Researcher: The target is a DUF6984 domain-containing protein from Chitinophagaceae, possibly just one domain of it: MARPIKEEERALIAYLLTKVKDGQRYAIPDDVESLGEAGIQFTQKGEHAADLVEAEYTDSDGRAVFITLTANDAGALYELDLWKVDFSRLQSYPTPGEIRFEE

The starting binder is this nanobody: QWQLVESGGGLVQAGGSLRLSCTASGFTVSSAITGWYRQTAGNEREWVAFILKGGSTFYADSVKGRFTISRDNAKNTVYLQMNSLKPEDTAVYYCAARNIIRGVTRVYWGQGTPVTVSS

Modelled complex:
Amino acid sequence: MARPIKEEERALIAYLLTKVKDGQRYAIPDDVESLGEAGIQFTQKGEHAADLVEAEYTDSDGRAVFITLTANDAGALYELDLWKVDFSRLQSYPTPGEIRFEE
Amino acid sequence: QWQLVESGGGLVQAGGSLRLSCTASGFTVSSAITGWYRQTAGNEREWVAFILKGGSTFYADSVKGRFTISRDNAKNTVYLQMNSLKPEDTAVYYCAARNIIRGVTRVYWGQGTPVTVSS
């Protein structure tokens, strides 16, 4: 079921896209669907085709949370996924300043 | 039923190598985020490595440069190559997978394969 994107979600996605080659070509929709507890399914069309950026932050309980922003086989944003390493519930949503990148 | 089965554990001397295998049934391993965890007696399960749907990998600091996670989609199997093993790597190693289908998060754990590294 679609819902308006939250300001904190848009800010995170916009920041992540600054790390993606030609990231400005990806449109951030105003309406999204939830993906699990904290994530976004941007579209039901197509299939996962690429991981655009992988990142992490440290949740308020000290545990790492991994973040993946992906594209589908048509080159559009597909999923924003966040998961804590022990698979427990997120305590806080990240701000751009809290994000670290792994490569 | 969705199932993960680990194998490849055993006894090895410090400095040695082991390769763990995690074979999935009931789901395609590349459709999930798959990882390895380890647990010693009396301690919480600690994260070791992940492999993402697109093949990107992440490692805990304690194993970087020594362990490599990989995936063979044809065999529906994820591997953990463990090199330069140390006594502190002794643990029961678990495979885990998480996917989200139509908004529902599902997490699956294997039953574990013990690894003992002798000094």

Where do they meet?

Modeller: On the target's strands and adjoining loops, where Phe66, Trp83, Val85 and Phe87 form a hydrophobic patch bordered by acids such as Asp51, Glu54 and Asp81. The nanobody uses all three CDR loops and part of its framework. Numbering runs sequentially along each chain, without an antibody scheme. Nothing here is measured in a lab: structures and outcomes alike come from a prediction model.

Researcher: The first step is R98K/I100V, in CDR3. Arg98 forms a salt bridge with target Asp81 and rests against target Phe87, while Ile100 touches target Leu35 and Gly36. What happens?

Modeller: It ranks worse, so the start remains the parent, the design on which each step builds. Lys98 keeps the salt bridge but trades target Phe87 for Trp83, and Val100 reaches only target Leu35. Reduced packing may be the cost, though neither substitution is isolated.

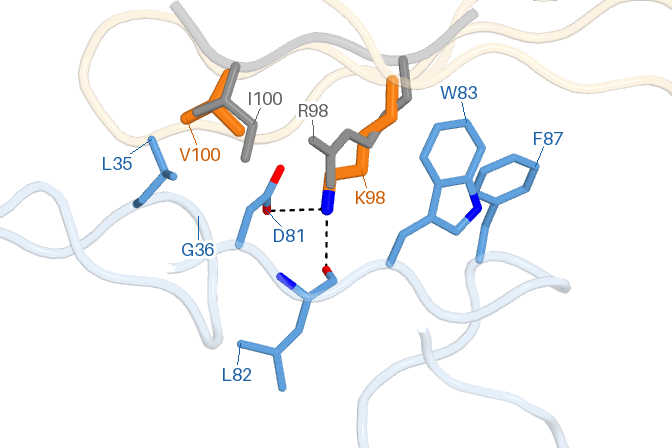
R98K/I100V near target Leu35, Asp81, Trp83 and Phe87, with old side chains gray, new ones orange and target residues blue. These views use one predicted model apiece and draw its polar contacts as dashes; only those that persist from model to model count as bonds in the text.

Researcher: And F58P/I100E? Besides changing Ile100, it replaces Phe58 of CDR2, which lies against target Glu54, Phe66 and Glu102.

Modeller: That is a much poorer predicted binder, with no reliable placement on the target. Proline removes an aromatic ring and constrains the backbone, while glutamate brings negative charge near target Glu79 and Asp81. Either could be responsible.

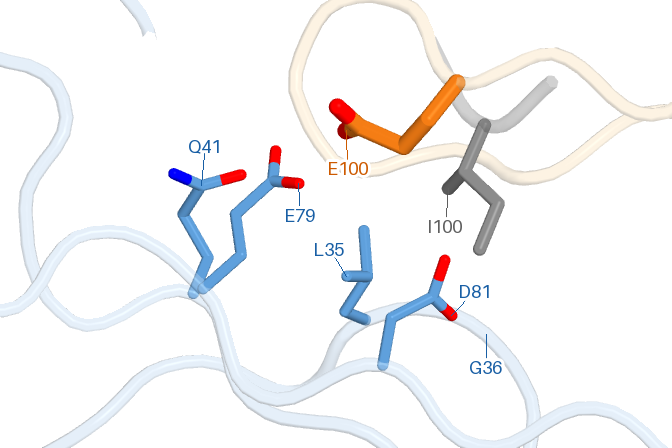
I100E beside target Leu35, Gly36, Glu79 and Asp81.

Researcher: What about R98E alone, reversing the charge paired with target Asp81?

Modeller: It underperforms badly in silico, and its pose is uncertain. Repulsion between the new carboxylate and that aspartate is a likely reason.

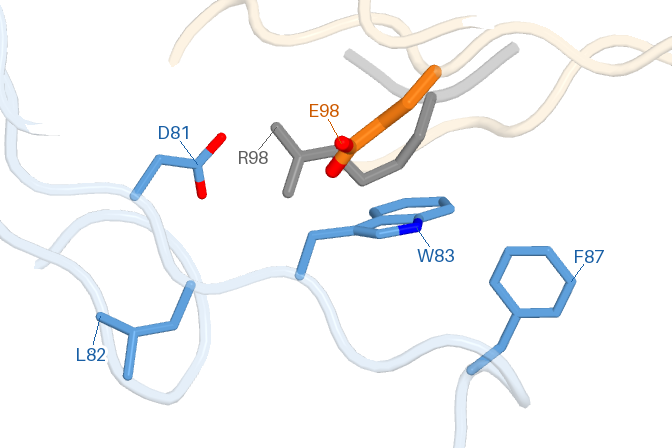
R98E with target Asp81, Trp83 and Phe87.

Researcher: V107I enlarges a CDR3 valine that touches target Phe87. How does it fare?

Modeller: It ranks about the same and is not kept. Ile107 holds that contact, binder Ala96 joins it, and binder Phe50 gains target Trp83, all without a clear benefit.

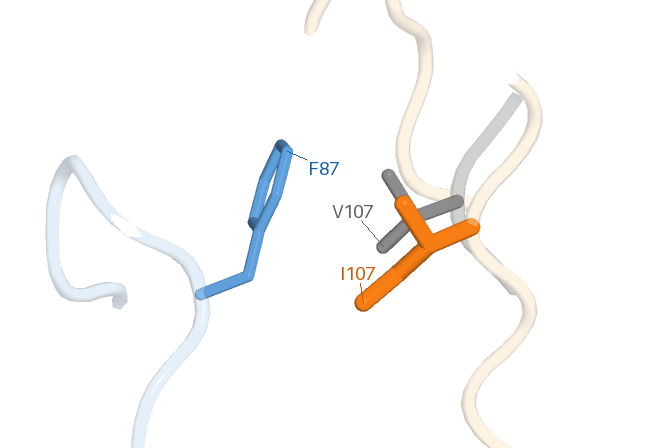
V107I next to target Phe87.

Researcher: F50W/R98M replaces Arg98 along with Phe50, the CDR2 ring covering target Phe66, Val85 and Phe87. The result?

Modeller: It ranks far worse, leaving no trustworthy complex to inspect. Tryptophan might crowd the patch, or methionine might fit poorly; their effects cannot be separated.

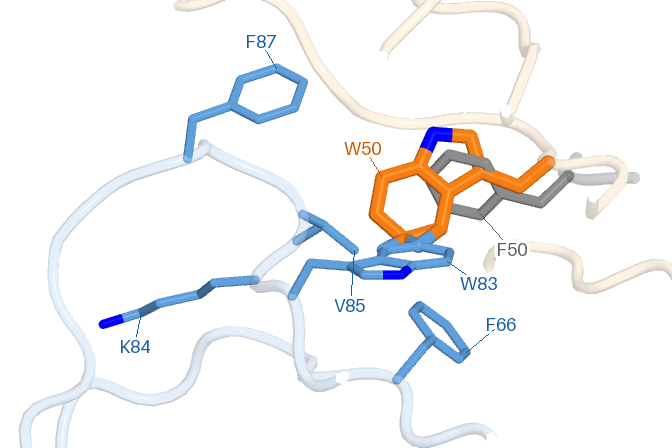
F50W among target Phe66, Trp83, Val85 and Phe87.

Researcher: And L52K/R98N? Arg98 changes again, together with binder Leu52, which contacts target Glu54 and Trp83 from CDR2.

Modeller: This is a far poorer predicted binder, and its position is unresolved. Both substitutions put polar groups near the target's aromatic rings, where shedding water may be costly.

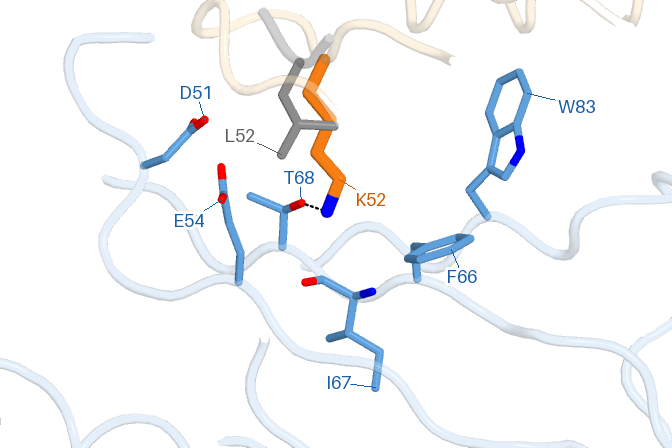
L52K near target Glu54, Phe66 and Trp83.

Researcher: R98V puts a small branched residue where arginine meets target Asp81 and Phe87. What follows?

Modeller: It ranks far better and becomes the parent. Val98 sits against target Trp83, and the pose shifts. Binder Trp47 gains target Ala64, binder Phe50 moves from target Val85 to Trp83, and binder Leu52 moves from target Trp83 to Phe66. The salt bridges to target Asp81 and, from binder Lys53, to target Glu79 both disappear. A compact hydrophobic side chain probably lets the nanobody settle better onto the patch than long or polar ones allow.

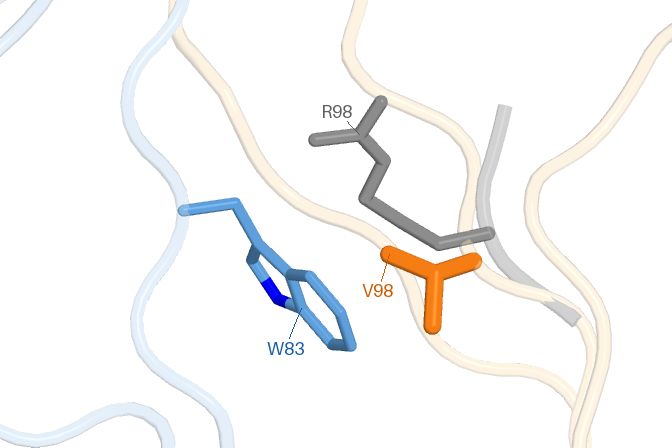
R98V beside target Trp83, with the old binder laid onto the new pose.

Researcher: In this pose, Thr105 of CDR3 touches target Phe87. What does T105I do?

Modeller: It ranks level with the parent, which stays. Ile105 meets the same ring, suggesting that the threonine hydroxyl matters little.

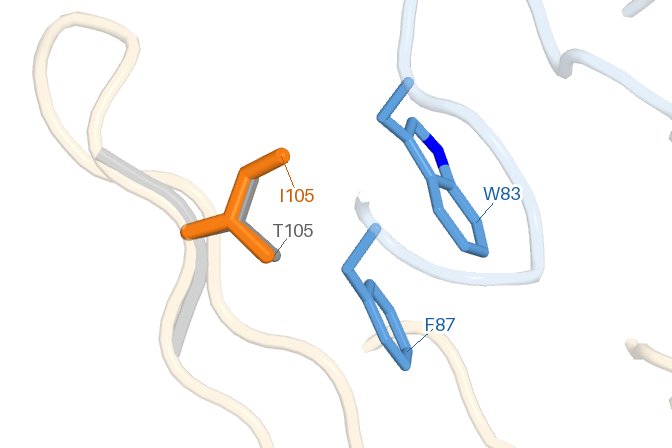
T105I with target Trp83 and Phe87.

Researcher: G54Y/T105K changes that threonine and Gly54 of CDR2, whose backbone hydrogen-bonds to target Glu54. How does it compare?

Modeller: It underperforms the parent by a wide margin in silico. Tyr54 keeps the backbone bond, and Lys105 pairs with target Asp81 and touches target Trp83. However, binder Gly55 and Ser56 lose their backbone bonds to target Glu54, and binder Lys64 approaches the like-charged target Arg100. Disturbing CDR2 may outweigh the new salt bridge.

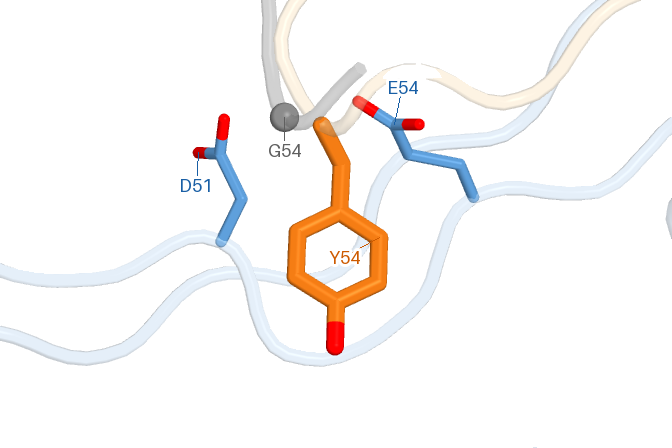
G54Y near target Asp51 and Glu54.

Researcher: What about K53R/T105I? Lys53 in CDR2 makes a backbone bond to target Glu54, and Thr105 still lies on target Phe87.

Modeller: This is a better predicted binder, and both substitutions carry forward. Arg53 retains the backbone bond and adds packing and a salt bridge with target Asp51. Ile105 stays on target Phe87. Since T105I alone is neutral, arginine probably supplies the gain, its broad charged head suiting the acidic rim.

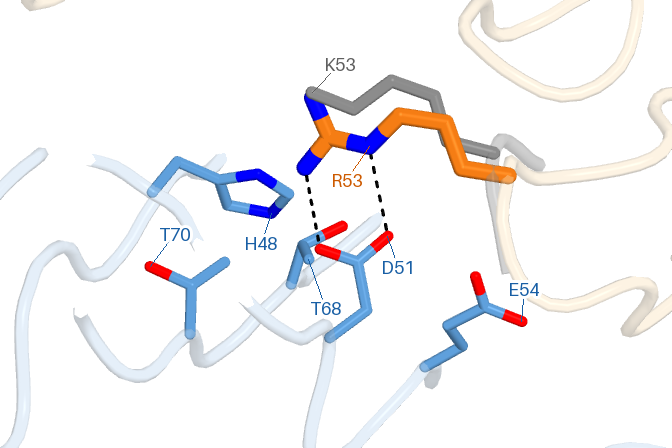
K53R with target His48, Asp51 and Glu54.

Researcher: G54A/F58Y alters Gly54, bonded to target Glu54, and Phe58, now nestled among target Ala55, Glu56, Phe66, Phe101 and Glu102. Where does it land?

Modeller: It ranks worse. Ala54 keeps its bond and adds packing, while Tyr58 retains the ring's contacts and hydrogen-bonds to the backbone of target Glu54 and Glu102. The contacts do not explain the drop.

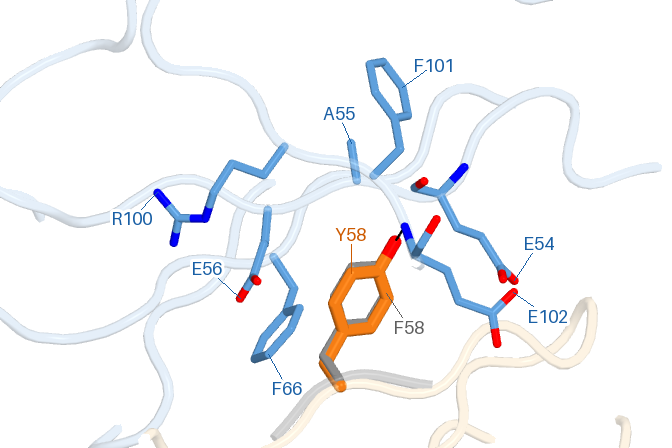
F58Y among target Glu54, Phe66, Phe101 and Glu102.

Researcher: And V98G/G103L in CDR3? Val98 now rests on target Phe87, while Gly103 only grazes target Leu35, Gly36 and Asp81.

Modeller: The pair makes a much poorer predicted binder. Leu103 reaches target Leu35, but Gly98 hardly meets target Trp83, and binder Arg102 loses hydrogen bonds to target Gln44 and Tyr78. Removing valine may leave a gap, and moving a glycine may reshape the loop.

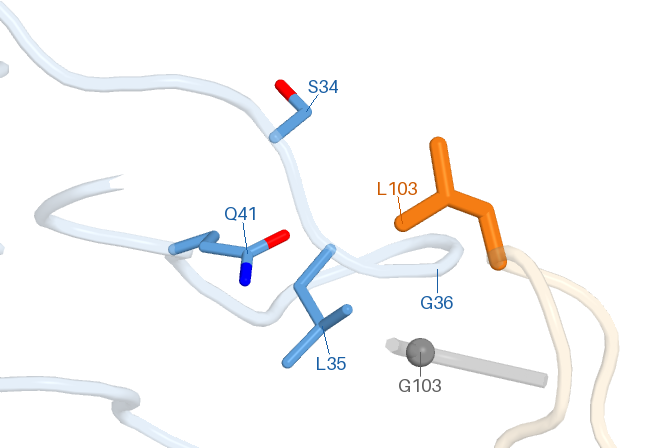
G103L near target Leu35, Gly36 and Gln41.

Researcher: R53K/S56R replaces the arginine paired with target Asp51, plus Ser56 of CDR2, which hydrogen-bonds to target Glu54 and touches target Glu102. What is predicted?

Modeller: It ranks far worse, with no dependable pose. Earlier parents accommodate Lys53, so suspicion falls on Arg56, which may be too bulky for the serine's place despite its complementary charge.

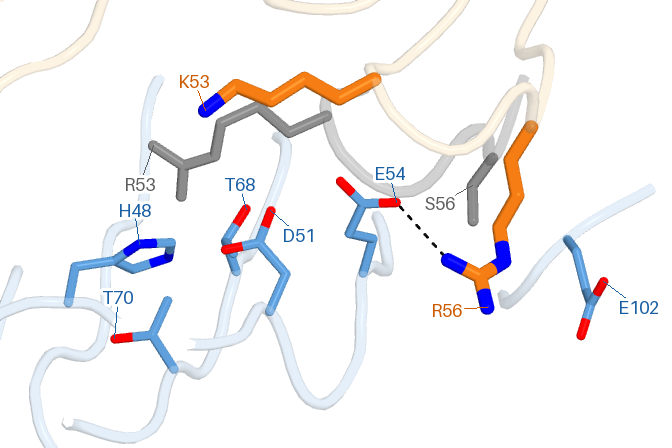
R53K/S56R with target Asp51, Glu54 and Glu102.

Researcher: How about I33P/F58I? Ile33 in CDR1 touches target Trp83, and Phe58 occupies its niche by target Phe66.

Modeller: In silico it underperforms heavily. Pro33 still meets target Trp83, but Ile58 keeps only target Glu56 and Phe66, losing Ala55, Phe101 and Glu102. Isoleucine plausibly cannot span the surface that a flat ring covers.

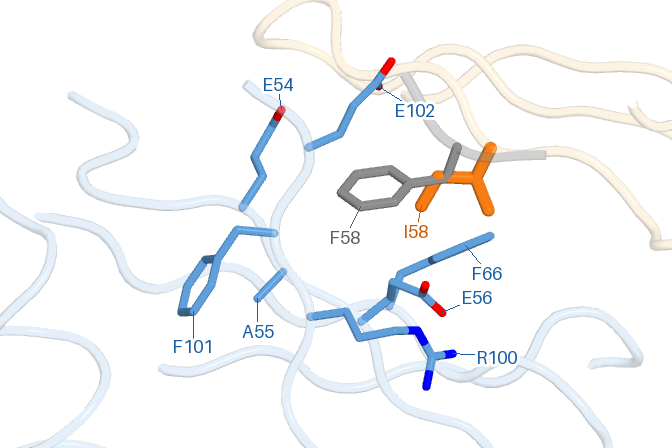
F58I among target Ala55, Glu56, Phe66, Phe101 and Glu102.

Researcher: I105V trims the CDR3 side chain on target Phe87. Does it matter?

Modeller: The ranking is essentially unchanged, and Ile105 stays. Valine reaches the same ring, so threonine, isoleucine and valine, all beta-branched, seem equally acceptable here.

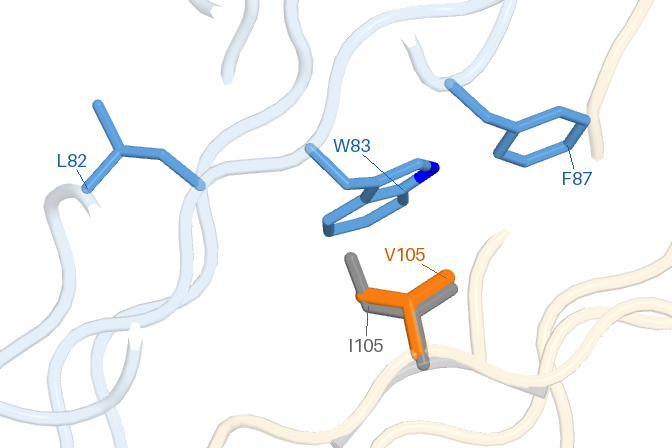
I105V beside target Trp83 and Phe87.

Researcher: And I33P/G54K, changing Ile33 on target Trp83 and Gly54 with its backbone bond to target Glu54?

Modeller: It outperforms the parent in silico and replaces it. Pro33 keeps the tryptophan contact. Lys54 preserves the backbone bond and lies along target Asp51, Leu52 and Glu54, although CDR3 gives up some contacts. A flexible, positive side chain may suit this acidic edge better than alanine or tyrosine, but no salt bridge appears for it, and neither substitution is tested alone.

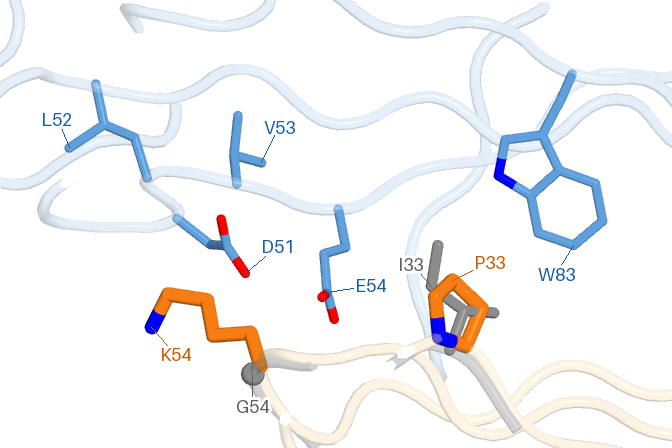
I33P/G54K with target Asp51, Leu52, Glu54 and Trp83.

Researcher: F50M/T57Y lies within CDR2. Phe50 covers target Phe66, Trp83 and Val85, and Thr57 bonds to target Glu102 through both backbone and side chain. The outcome?

Modeller: It ranks about even and is not adopted. Met50 loses target Val85 but keeps the aromatic partners, while Tyr57 retains the backbone bond and swaps the side-chain bond for packing. Both may be tolerated, or their effects may cancel.

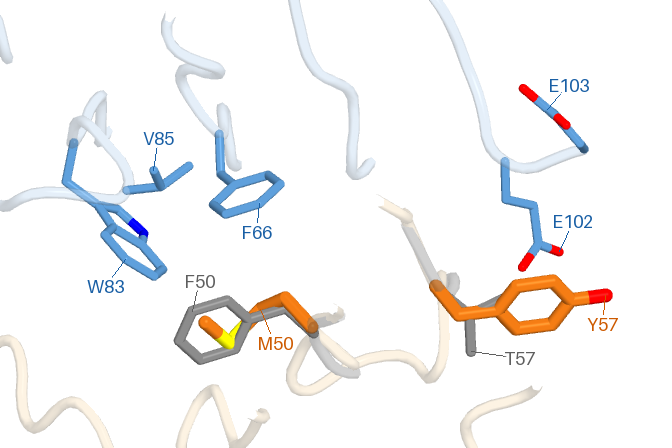
F50M/T57Y near target Phe66, Trp83, Val85 and Glu102.

Researcher: What does F58Y do by itself, adding a hydroxyl to the ring beside target Phe66 and Phe101?

Modeller: It gives a poorer predicted binder. Tyr58 bonds to the backbone of target Glu102 but loses target Phe101, and binder Ser56 no longer packs against target Glu54. The new bond may not repay the cost of fitting a hydroxyl here, which would also be consistent with G54A/F58Y.

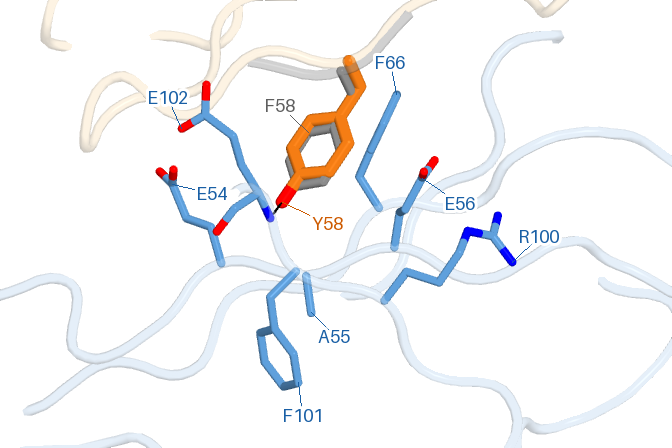
F58Y with target Glu54, Phe66, Phe101 and Glu102.

Researcher: And S56D, where serine hydrogen-bonds to target Glu54 and also touches target Glu102?

Modeller: It is a comparable predicted binder, so Ser56 remains. Asp56 keeps the backbone bond and packing, despite sitting close to both negative charges. Taken with the Arg56 variant, this suggests that size matters more than charge here.

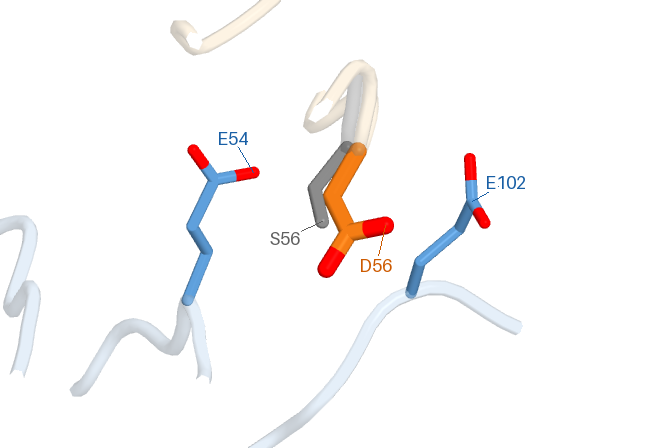
S56D beside target Glu54 and Glu102.

Researcher: Which design ranks best overall?

Modeller: The one carrying I33P/K53R/G54K/R98V/T105I, a far better predicted binder than the start, with a confidently modelled interface: QWQLVESGGGLVQAGGSLRLSCTASGFTVSSAPTGWYRQTAGNEREWVAFILRKGSTFYADSVKGRFTISRDNAKNTVYLQMNSLKPEDTAVYYCAAVNIIRGVIRVYWGQGTPVTVSS

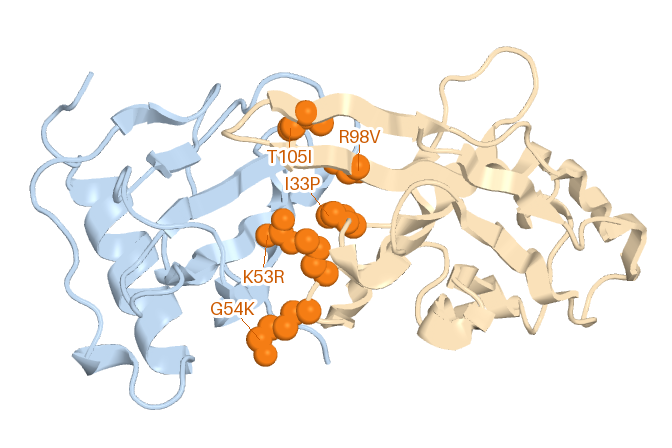
The whole final complex, with the target pale blue, the binder pale orange and side chains that differ from the start as orange spheres.

Researcher: So what does this target want from a binder?

Modeller: The predictions favor close hydrophobic cover over target Phe66, Trp83, Val85 and Phe87. The binder supplies it with aromatic Tyr37, Trp47, Phe50 and Trp109, supported by Pro33, Leu52, Ile100, Ile105 and Val107. The clearest preferences are a compact valine at binder position 98, even at the expense of a salt bridge, and phenylalanine at 58. Positions 105 and 107 accept similar branched residues.

Along the acidic rim, they favor an intact CDR2 backbone, with binder residues 53 to 56 hydrogen-bonding to target Glu54 and residue 57 to target Glu102. That goes with arginine at 53 facing target Asp51, a small residue at 56, and lysine at 54, at least alongside Pro33.

They disfavor glutamate at binder position 98 and tyrosine at 58. With less certainty, because these substitutions come in pairs, they also argue against removing the ring at 58, glycine at 98, lysine at 52 or 105, tryptophan at 50, tyrosine at 54 and arginine at 56. An added polar contact seems worthwhile only when the surrounding fit survives.